# Design review: a minibinder against NAD(P)H dehydrogenase (quinone)

The target was NAD(P)H dehydrogenase (quinone) from Streptophyta.

Target sequence: MATHYQPKYLLYEQAPISLHPNPCSSPLPRAAGVPRSPIRPPRSSEPSPMAVKVYVVYYSMYGHVGKLAEQIKIGASSVEGVEVKIWMVPETLSEEVLGKMGAPPKPDLPVITPQELAEADGILFGFPTRFGMMAAQMKAFFDATGGLWREQSLAGKPAGIFFSTGTQGGGQETTPLTAITQLTHHGMVFVPVGYTFGAKLFGMDQVQGGSPYGAGTFAADGSRWPSEVELEHALHQGKYFAGIAKKLKGSA

Starting binder sequence: DDDDDDNEKPLRVRVYFFDEDGELIAVIFQTFYYNPKYYPFDPYDPYDGYYTETYTMTFEELEELGIEVPEEVYEKAGDKGRIIVLFEYQ

Predicted complex (target, then binder):
């Protein structure tokens, strides 16, 4: 008997709230330094120099991998003592080519350099598949890491992988398998997700991306977005990976 | 009132609740509507489109934002759970 996926957590959609104008607000734009949000998050904790730094580093042309990356960041952030930052790798295509391909604008996220990669205690790499392997943009980033390789700057660091394919048979396993070569040549420690997500990985009732290597989704022709279970798997991977990164850093 | 209401934009907030064992126990979706005329980083700023920010918060800080937390969520999360808040700008 087929059933629809049912999440284990409670889900609430609250009634919308209209914000009233701030009495000190101006209808005209303000100078630099004014908060972006119409509601102001509390001033929270400052970064701790003892915190475990986890970087989520990805490429996404159409946004599918970006949705997984968001969930991975949330999951990793749930682990105490872990600070998470999300980065894009540099684009290799011109704006003109991206326009002809129908690519949406890039999200407003920082673009990582190889030097910044070495600052992390653990790294989750995300990318779409091209012909069963990582997209050229991520490979070009790895090609720029020769200095890190010469200095052994990434050696011993845990790394994980998440990804998208177009089709079910389009590389959900070959893509992470081939990407592990990049981690291996840097002496990194590959952290699979395995079956730690539990019984939800065994579902046969719906199309479901991901594997024991990492979270994944199917984009079809770009029209399919990550399902609820695929997003939950990504959130779990982030949490699981951050726990491993924290354990390894504490052992060093 | 009438002229301000025609220009409201959404700010979508997602709140993820984890218990002290790190298990996700609840997600709350909260939308706020605001008039960009009164908030200087206007809605046409590329930083406000597709941009997200995440914060760790307390229950008290959520209440200060005007986000109501159902009693069963508070009970399941406990005092030592973690709350991760995602602000999604449109």

All structures and effects on binding were predicted by computer, and none was measured.

## Strand 2 and the helix-facing sheet

The first variant mutated the binder from F to Y at position 18 and E to V at position 68, and would presumably bind far more weakly than its parent, the starting design. F18, on strand 1, had rested against the target's helical residues I74, S78 and L235, while the backbone of loop residue E68 had hydrogen-bonded to target Q14. The variant could not be placed reliably. A hydroxyl may suit that largely nonpolar patch poorly, though valine could also have distorted the loop.

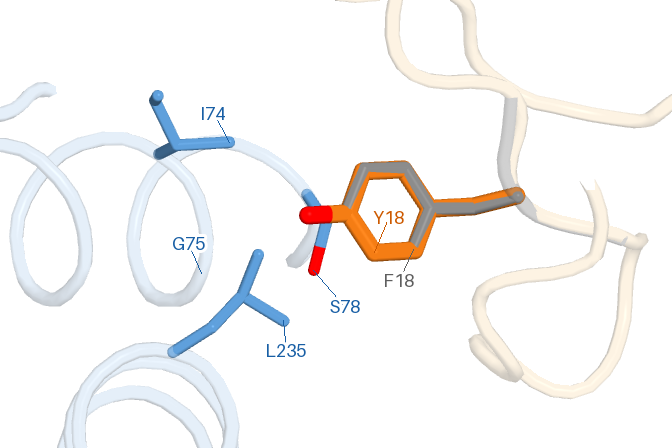
F to Y at position 18, overlaid on the parent's pose, with the old side chain gray, the new one orange, and target I74, G75, S78 and L235 blue. Throughout, dashed lines are the polar contacts of just the one model drawn; some don't hold up in repeat predictions, and the text doesn't count them.

With F to R at position 29 and P to D at position 46, the binder appeared in the prediction to bind more tightly, and became the parent. On strand 2, R29 kept phenylalanine's backbone pairing with target Y12 and Q14 and its packing against L11 and E13, and added a salt bridge to target E228. Arginine's long stem and charged tip plausibly suit this mixed surface. Loop position 46 merely lost a faint contact with target D108, but its effect was not separated.

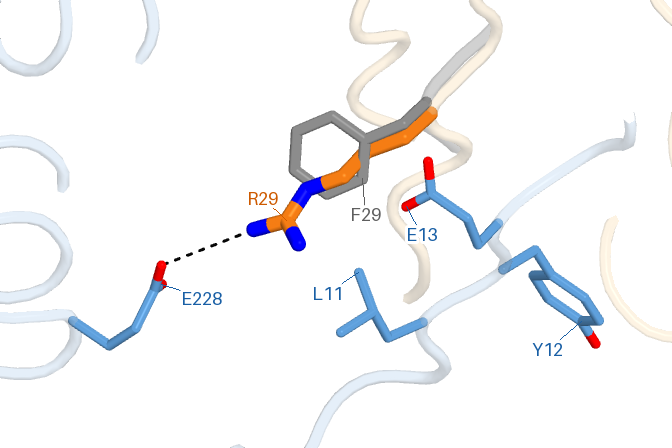
F to R at position 29, with target L11, Y12, E13 and E228.

Affinity for the variant with T to E at position 31 and F to E at position 32 was estimated to be far lower than the parent's. T31 had paired with the backbone of target I17, and F32 had lain against target I17, L19 and I39. No dependable pose emerged. Putting a carboxylate among those hydrophobic side chains is a likely cause.

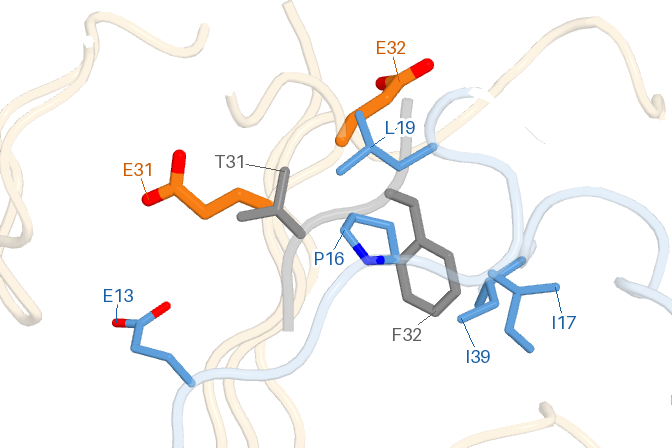
T to E at position 31 and F to E at position 32, with target E13, P16, I17, L19 and I39.

It seemed from the modelling that D to A at position 42 with L to Q at position 86 left affinity higher, and both were carried forward. A42 gave up a glancing contact with target R36, and Q86, on strand 4, met target I74 as leucine had. The pose shifted: binder Y39 gained a hydrogen bond to the target's H20 backbone and contact with its P23, and binder P43 reached target D108. Meanwhile, binder L11 left target P38, and F18 left target I74 and L235. The benefit may have come from this resettling.

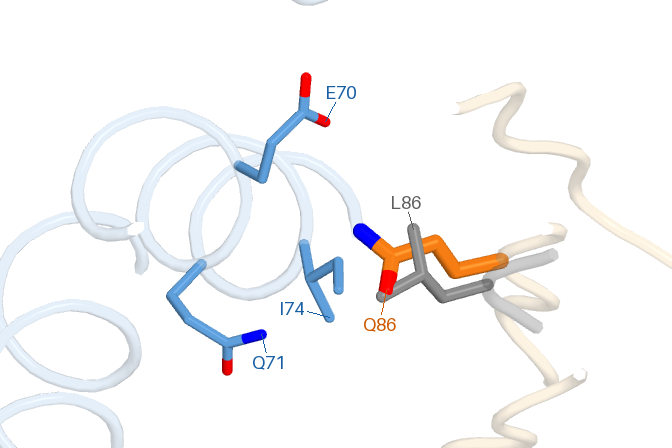
L to Q at position 86, with target E70, Q71 and I74.

If I to Y at position 25, I to W at position 28, R to I at position 29 and E to W at position 61 were made, binding would be expected to suffer severely. Strand 2 kept its backbone pairing, but I29 lacked the salt bridges that arginine now made with target E13 and E228. W28 touched the same target residues as isoleucine, Y12 and Q14, while binder E68 lost its bond to Q14. On helix 1, W61 traded target P42 and R43 for I39, R40 and P41. Lost charge pairing and added bulk may both have mattered.

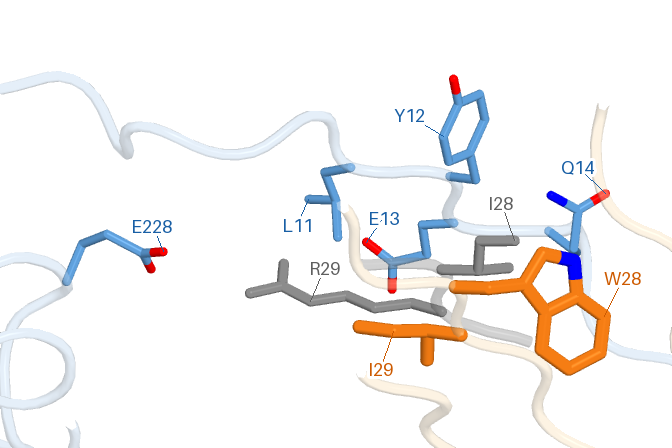
R to I at position 29 and I to W at position 28, with target L11 through Q14 and E228.

Following L to K at position 24, R to N at position 29, T to V at position 56 and F to Y at position 87, the complex showed greatly impaired predicted binding. In the parent, L24 had leaned on target Y9, the T56 backbone had bonded to target S44, and F87 had lacked a stable partner. Short, neutral asparagine probably could not replace the salt bridges of R29, but the pose was too uncertain to read new contacts.

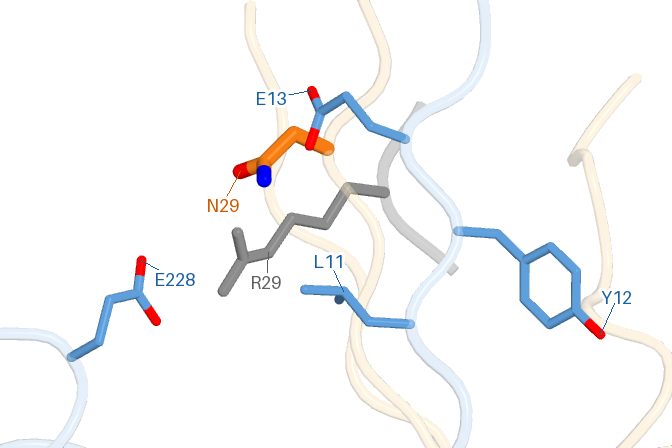
R to N at position 29, overlaid on the parent's pose, with target L11, Y12, E13 and E228.

## The central loop and position 29

The variant with P to D at position 43 and D to N at position 48 was expected to bind more weakly than the parent. N48 settled against target P105, which aspartate had only grazed, but D43 lost proline's contact with target D108, perhaps through repulsion between like charges. Binder T54 also left target K73, and binder K76 left target L10.

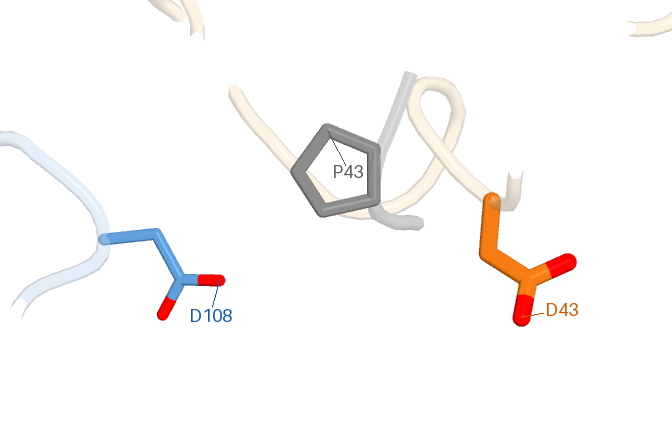
P to D at position 43, with target D108.

With R to F at position 29 and, again, D to N at position 48, the modelled binder appeared to hold the target less tightly. This time N48 only brushed target P105. F29 preserved the packing and backbone pairing but lost the salt bridges to target E13 and E228. That points toward a preference for arginine, although a cost from N48 could not be excluded.

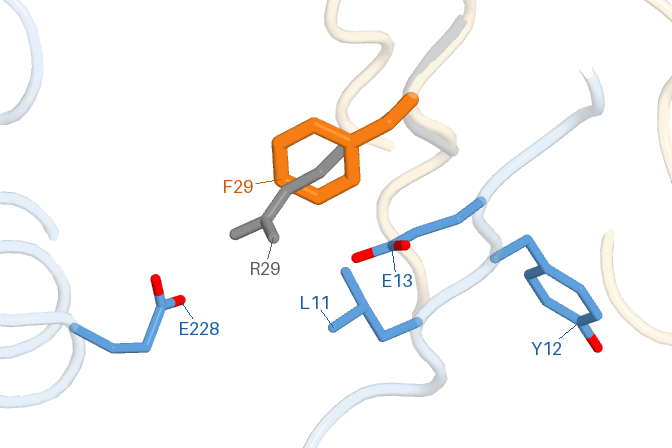
R to F at position 29, with target L11, Y12, E13 and E228.

## Helix 2 against target L10 and Y12

For G to S at position 66 with E to V at position 72, affinity was estimated to be lower than the parent's. S66 found target G33, but V72 only skimmed target L10 and Y12, where glutamate had packed against L10. The pose moved, parting binder Y39 from target P23 and binder P43 from target D108. Valine's shorter reach and poorer fit in helices may have contributed.

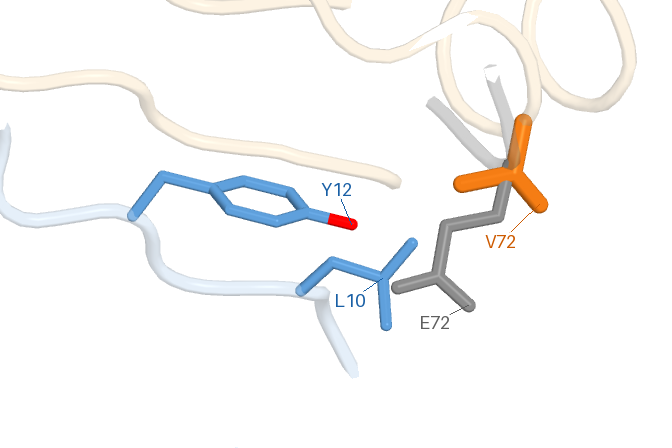
E to V at position 72, with target L10 and Y12.

It seemed that P to W at position 70 with E to T at position 72 left computed affinity much lower. W70 stayed against target Y12, and T72 exchanged packing with target L10 for a hydrogen bond to Y12. The contacts hardly explain so large a drop. Losing a rigid proline and again placing a beta-branched residue in helix 2 might have unsettled this segment.

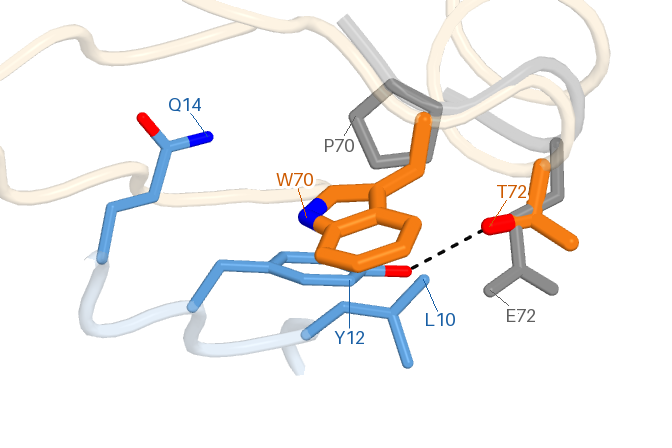
P to W at position 70 and E to T at position 72, with target L10, Y12 and Q14.

## Strands 2 and 3 and their flanking loops

If T to D at position 31 and E to D at position 53 were made, predicted binding would be about the same, so the parent was retained. D31 kept the backbone pairing with target I17, and neither residue at position 53 engaged the target steadily. Elsewhere, binder Y50 and L65 gained contacts while K76 lost target L10. Tolerance of an acid at position 31 suggests that the earlier double glutamate variant suffered mainly at position 32.

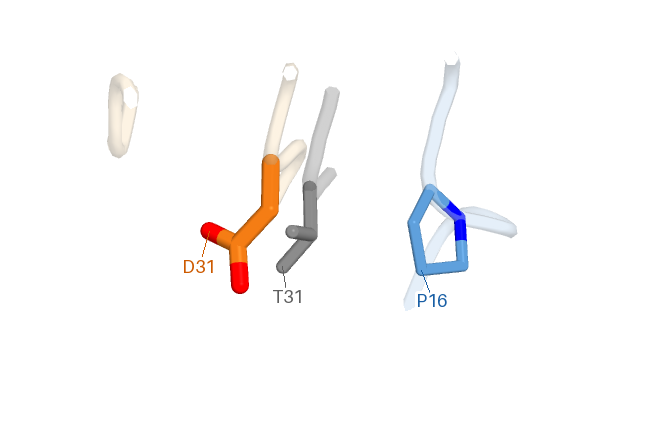
T to D at position 31, with target P16.

Following L to F at position 24, Y to R at position 47, E to D at position 64 and E to N at position 88, the complex showed sharply impaired binding in the prediction. F24 still met target Y9, but its neighbour E23 lost a salt bridge to target K239. N88 likewise lost glutamate's bridge to target K67. R47 dropped tyrosine's light contacts with target K106 through D108, and position 64 remained unengaged. Losing the pairings with these lysines is a plausible explanation.

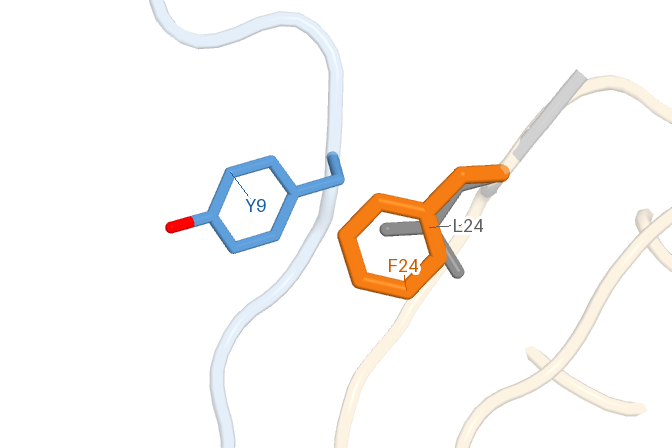
L to F at position 24, with target Y9.

The variant with V to I at position 27, Q to R at position 30, T to I at position 54 and I to V at position 84 was predicted to bind more strongly than the parent, and replaced it. I27 kept its contacts along target Y9 through Y12, and V84 stayed on target I74 and S77. R30 retained its hold on target I17 and the A15 backbone while adding Q14. On strand 3, I54 spread across target E70, K73 and I74, where threonine had reached only K73. Binder Y47 and R82 also gained hydrogen bonds to the target backbone. Fuller packing may explain the gain, though no mutation was isolated.

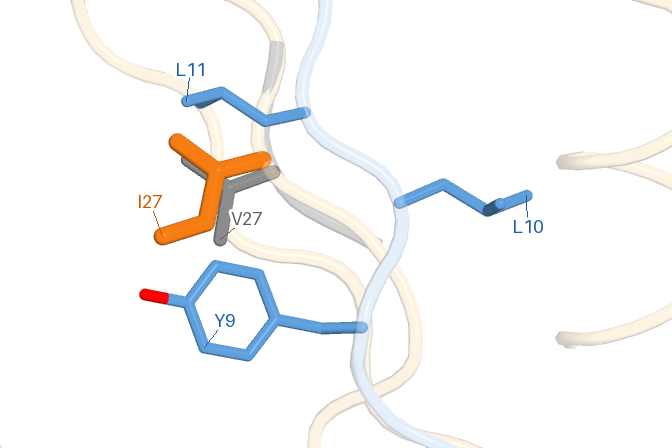
V to I at position 27, with target Y9, L10 and L11.

With E to L at position 8, R to F at position 29, R to Q at position 30 and G to P at position 49, the binder appeared in the model to bind less tightly. Positions 8 and 30 kept their partners, and P49 drew closer to target P105. However, binder P43 and Y47 lost their contacts with that same target loop, possibly because proline restricted the backbone. F29 lost target L11. R29 had shown no steady salt bridge in this parent, so a lost bridge could not readily explain the result.

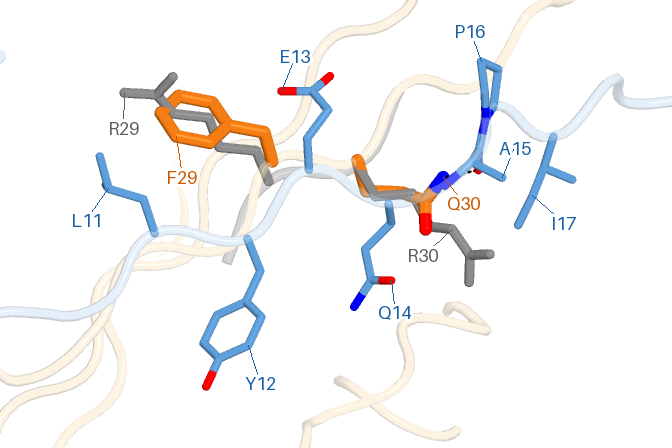
R to F at position 29 and R to Q at position 30, with target L11 through I17.

For R to M at position 30, Y to L at position 39, E to F at position 53 and I to V at position 54, affinity was estimated to be far below the parent's. M30 kept target Q14 but lost I17 and the hydrogen bond to A15. L39 kept target L19 but lost both packing and hydrogen bonding with H20. V54 reached only target K73, and F53 found no lasting partner. The pose shifted, and binder Y16 lost its bond to target Q71. Together these losses apparently outweighed a regained salt bridge from R29 to target E13.

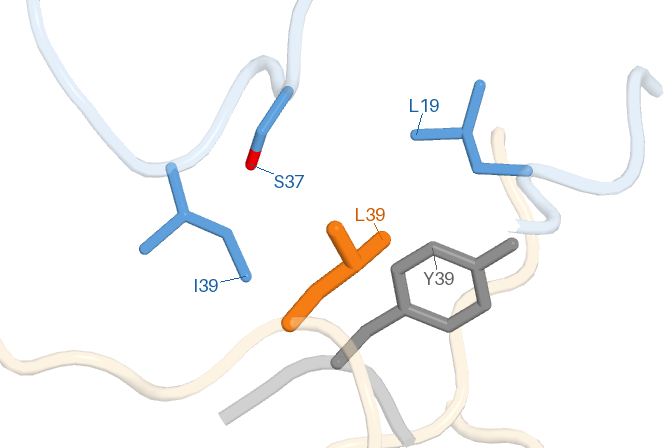
Y to L at position 39, with the parent overlaid on the variant's pose beside target L19, S37 and I39.

## The interface as a whole

The best design was the last parent, with far stronger predicted binding than the start and a confidently modelled interface. Its new residues were I27, R29, R30, A42, D46, I54, V84 and Q86.

Final binder sequence: DDDDDDNEKPLRVRVYFFDEDGELIAIIRRTFYYNPKYYPFAPYDDYDGYYTEIYTMTFEELEELGIEVPEEVYEKAGDKGRIVVQFEYQ

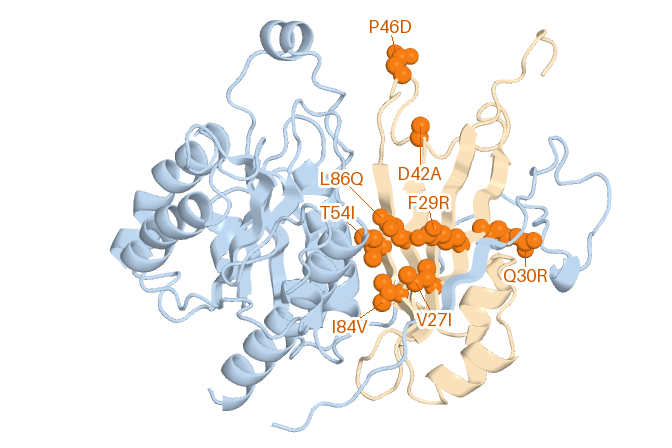
The final complex, with the target pale blue, the binder pale orange and side chains that differ from the start as orange spheres.

The predictions favored a binder strand, positions 25 to 33, whose backbone pairs with the target between L10 and L19. Along it, they favored an aliphatic residue at 27, arginine at 29 near target E13 and E228, a long hydrogen-bond donor at 30 and a hydrophobic ring at 32. Position 31, which binds through its backbone, tolerated aspartate. Against the target's helices, the favored design used F18 and I54 for nonpolar packing, Q86 to hydrogen-bond with target E70, and acidic E23 and E88 opposite target K239 and K67. Binder Y39, P43 and Y47 held the target's loops, while P70 and E72 covered target Y12 and L10.

Because mutations always came in groups, each preference remains an inference. On that footing, the predictions favored keeping R29 and the loop tyrosines, and avoiding tyrosine at 18, acids at 32 and 43, tryptophan at 28 and 70, proline at 49 and beta-branched residues at 72.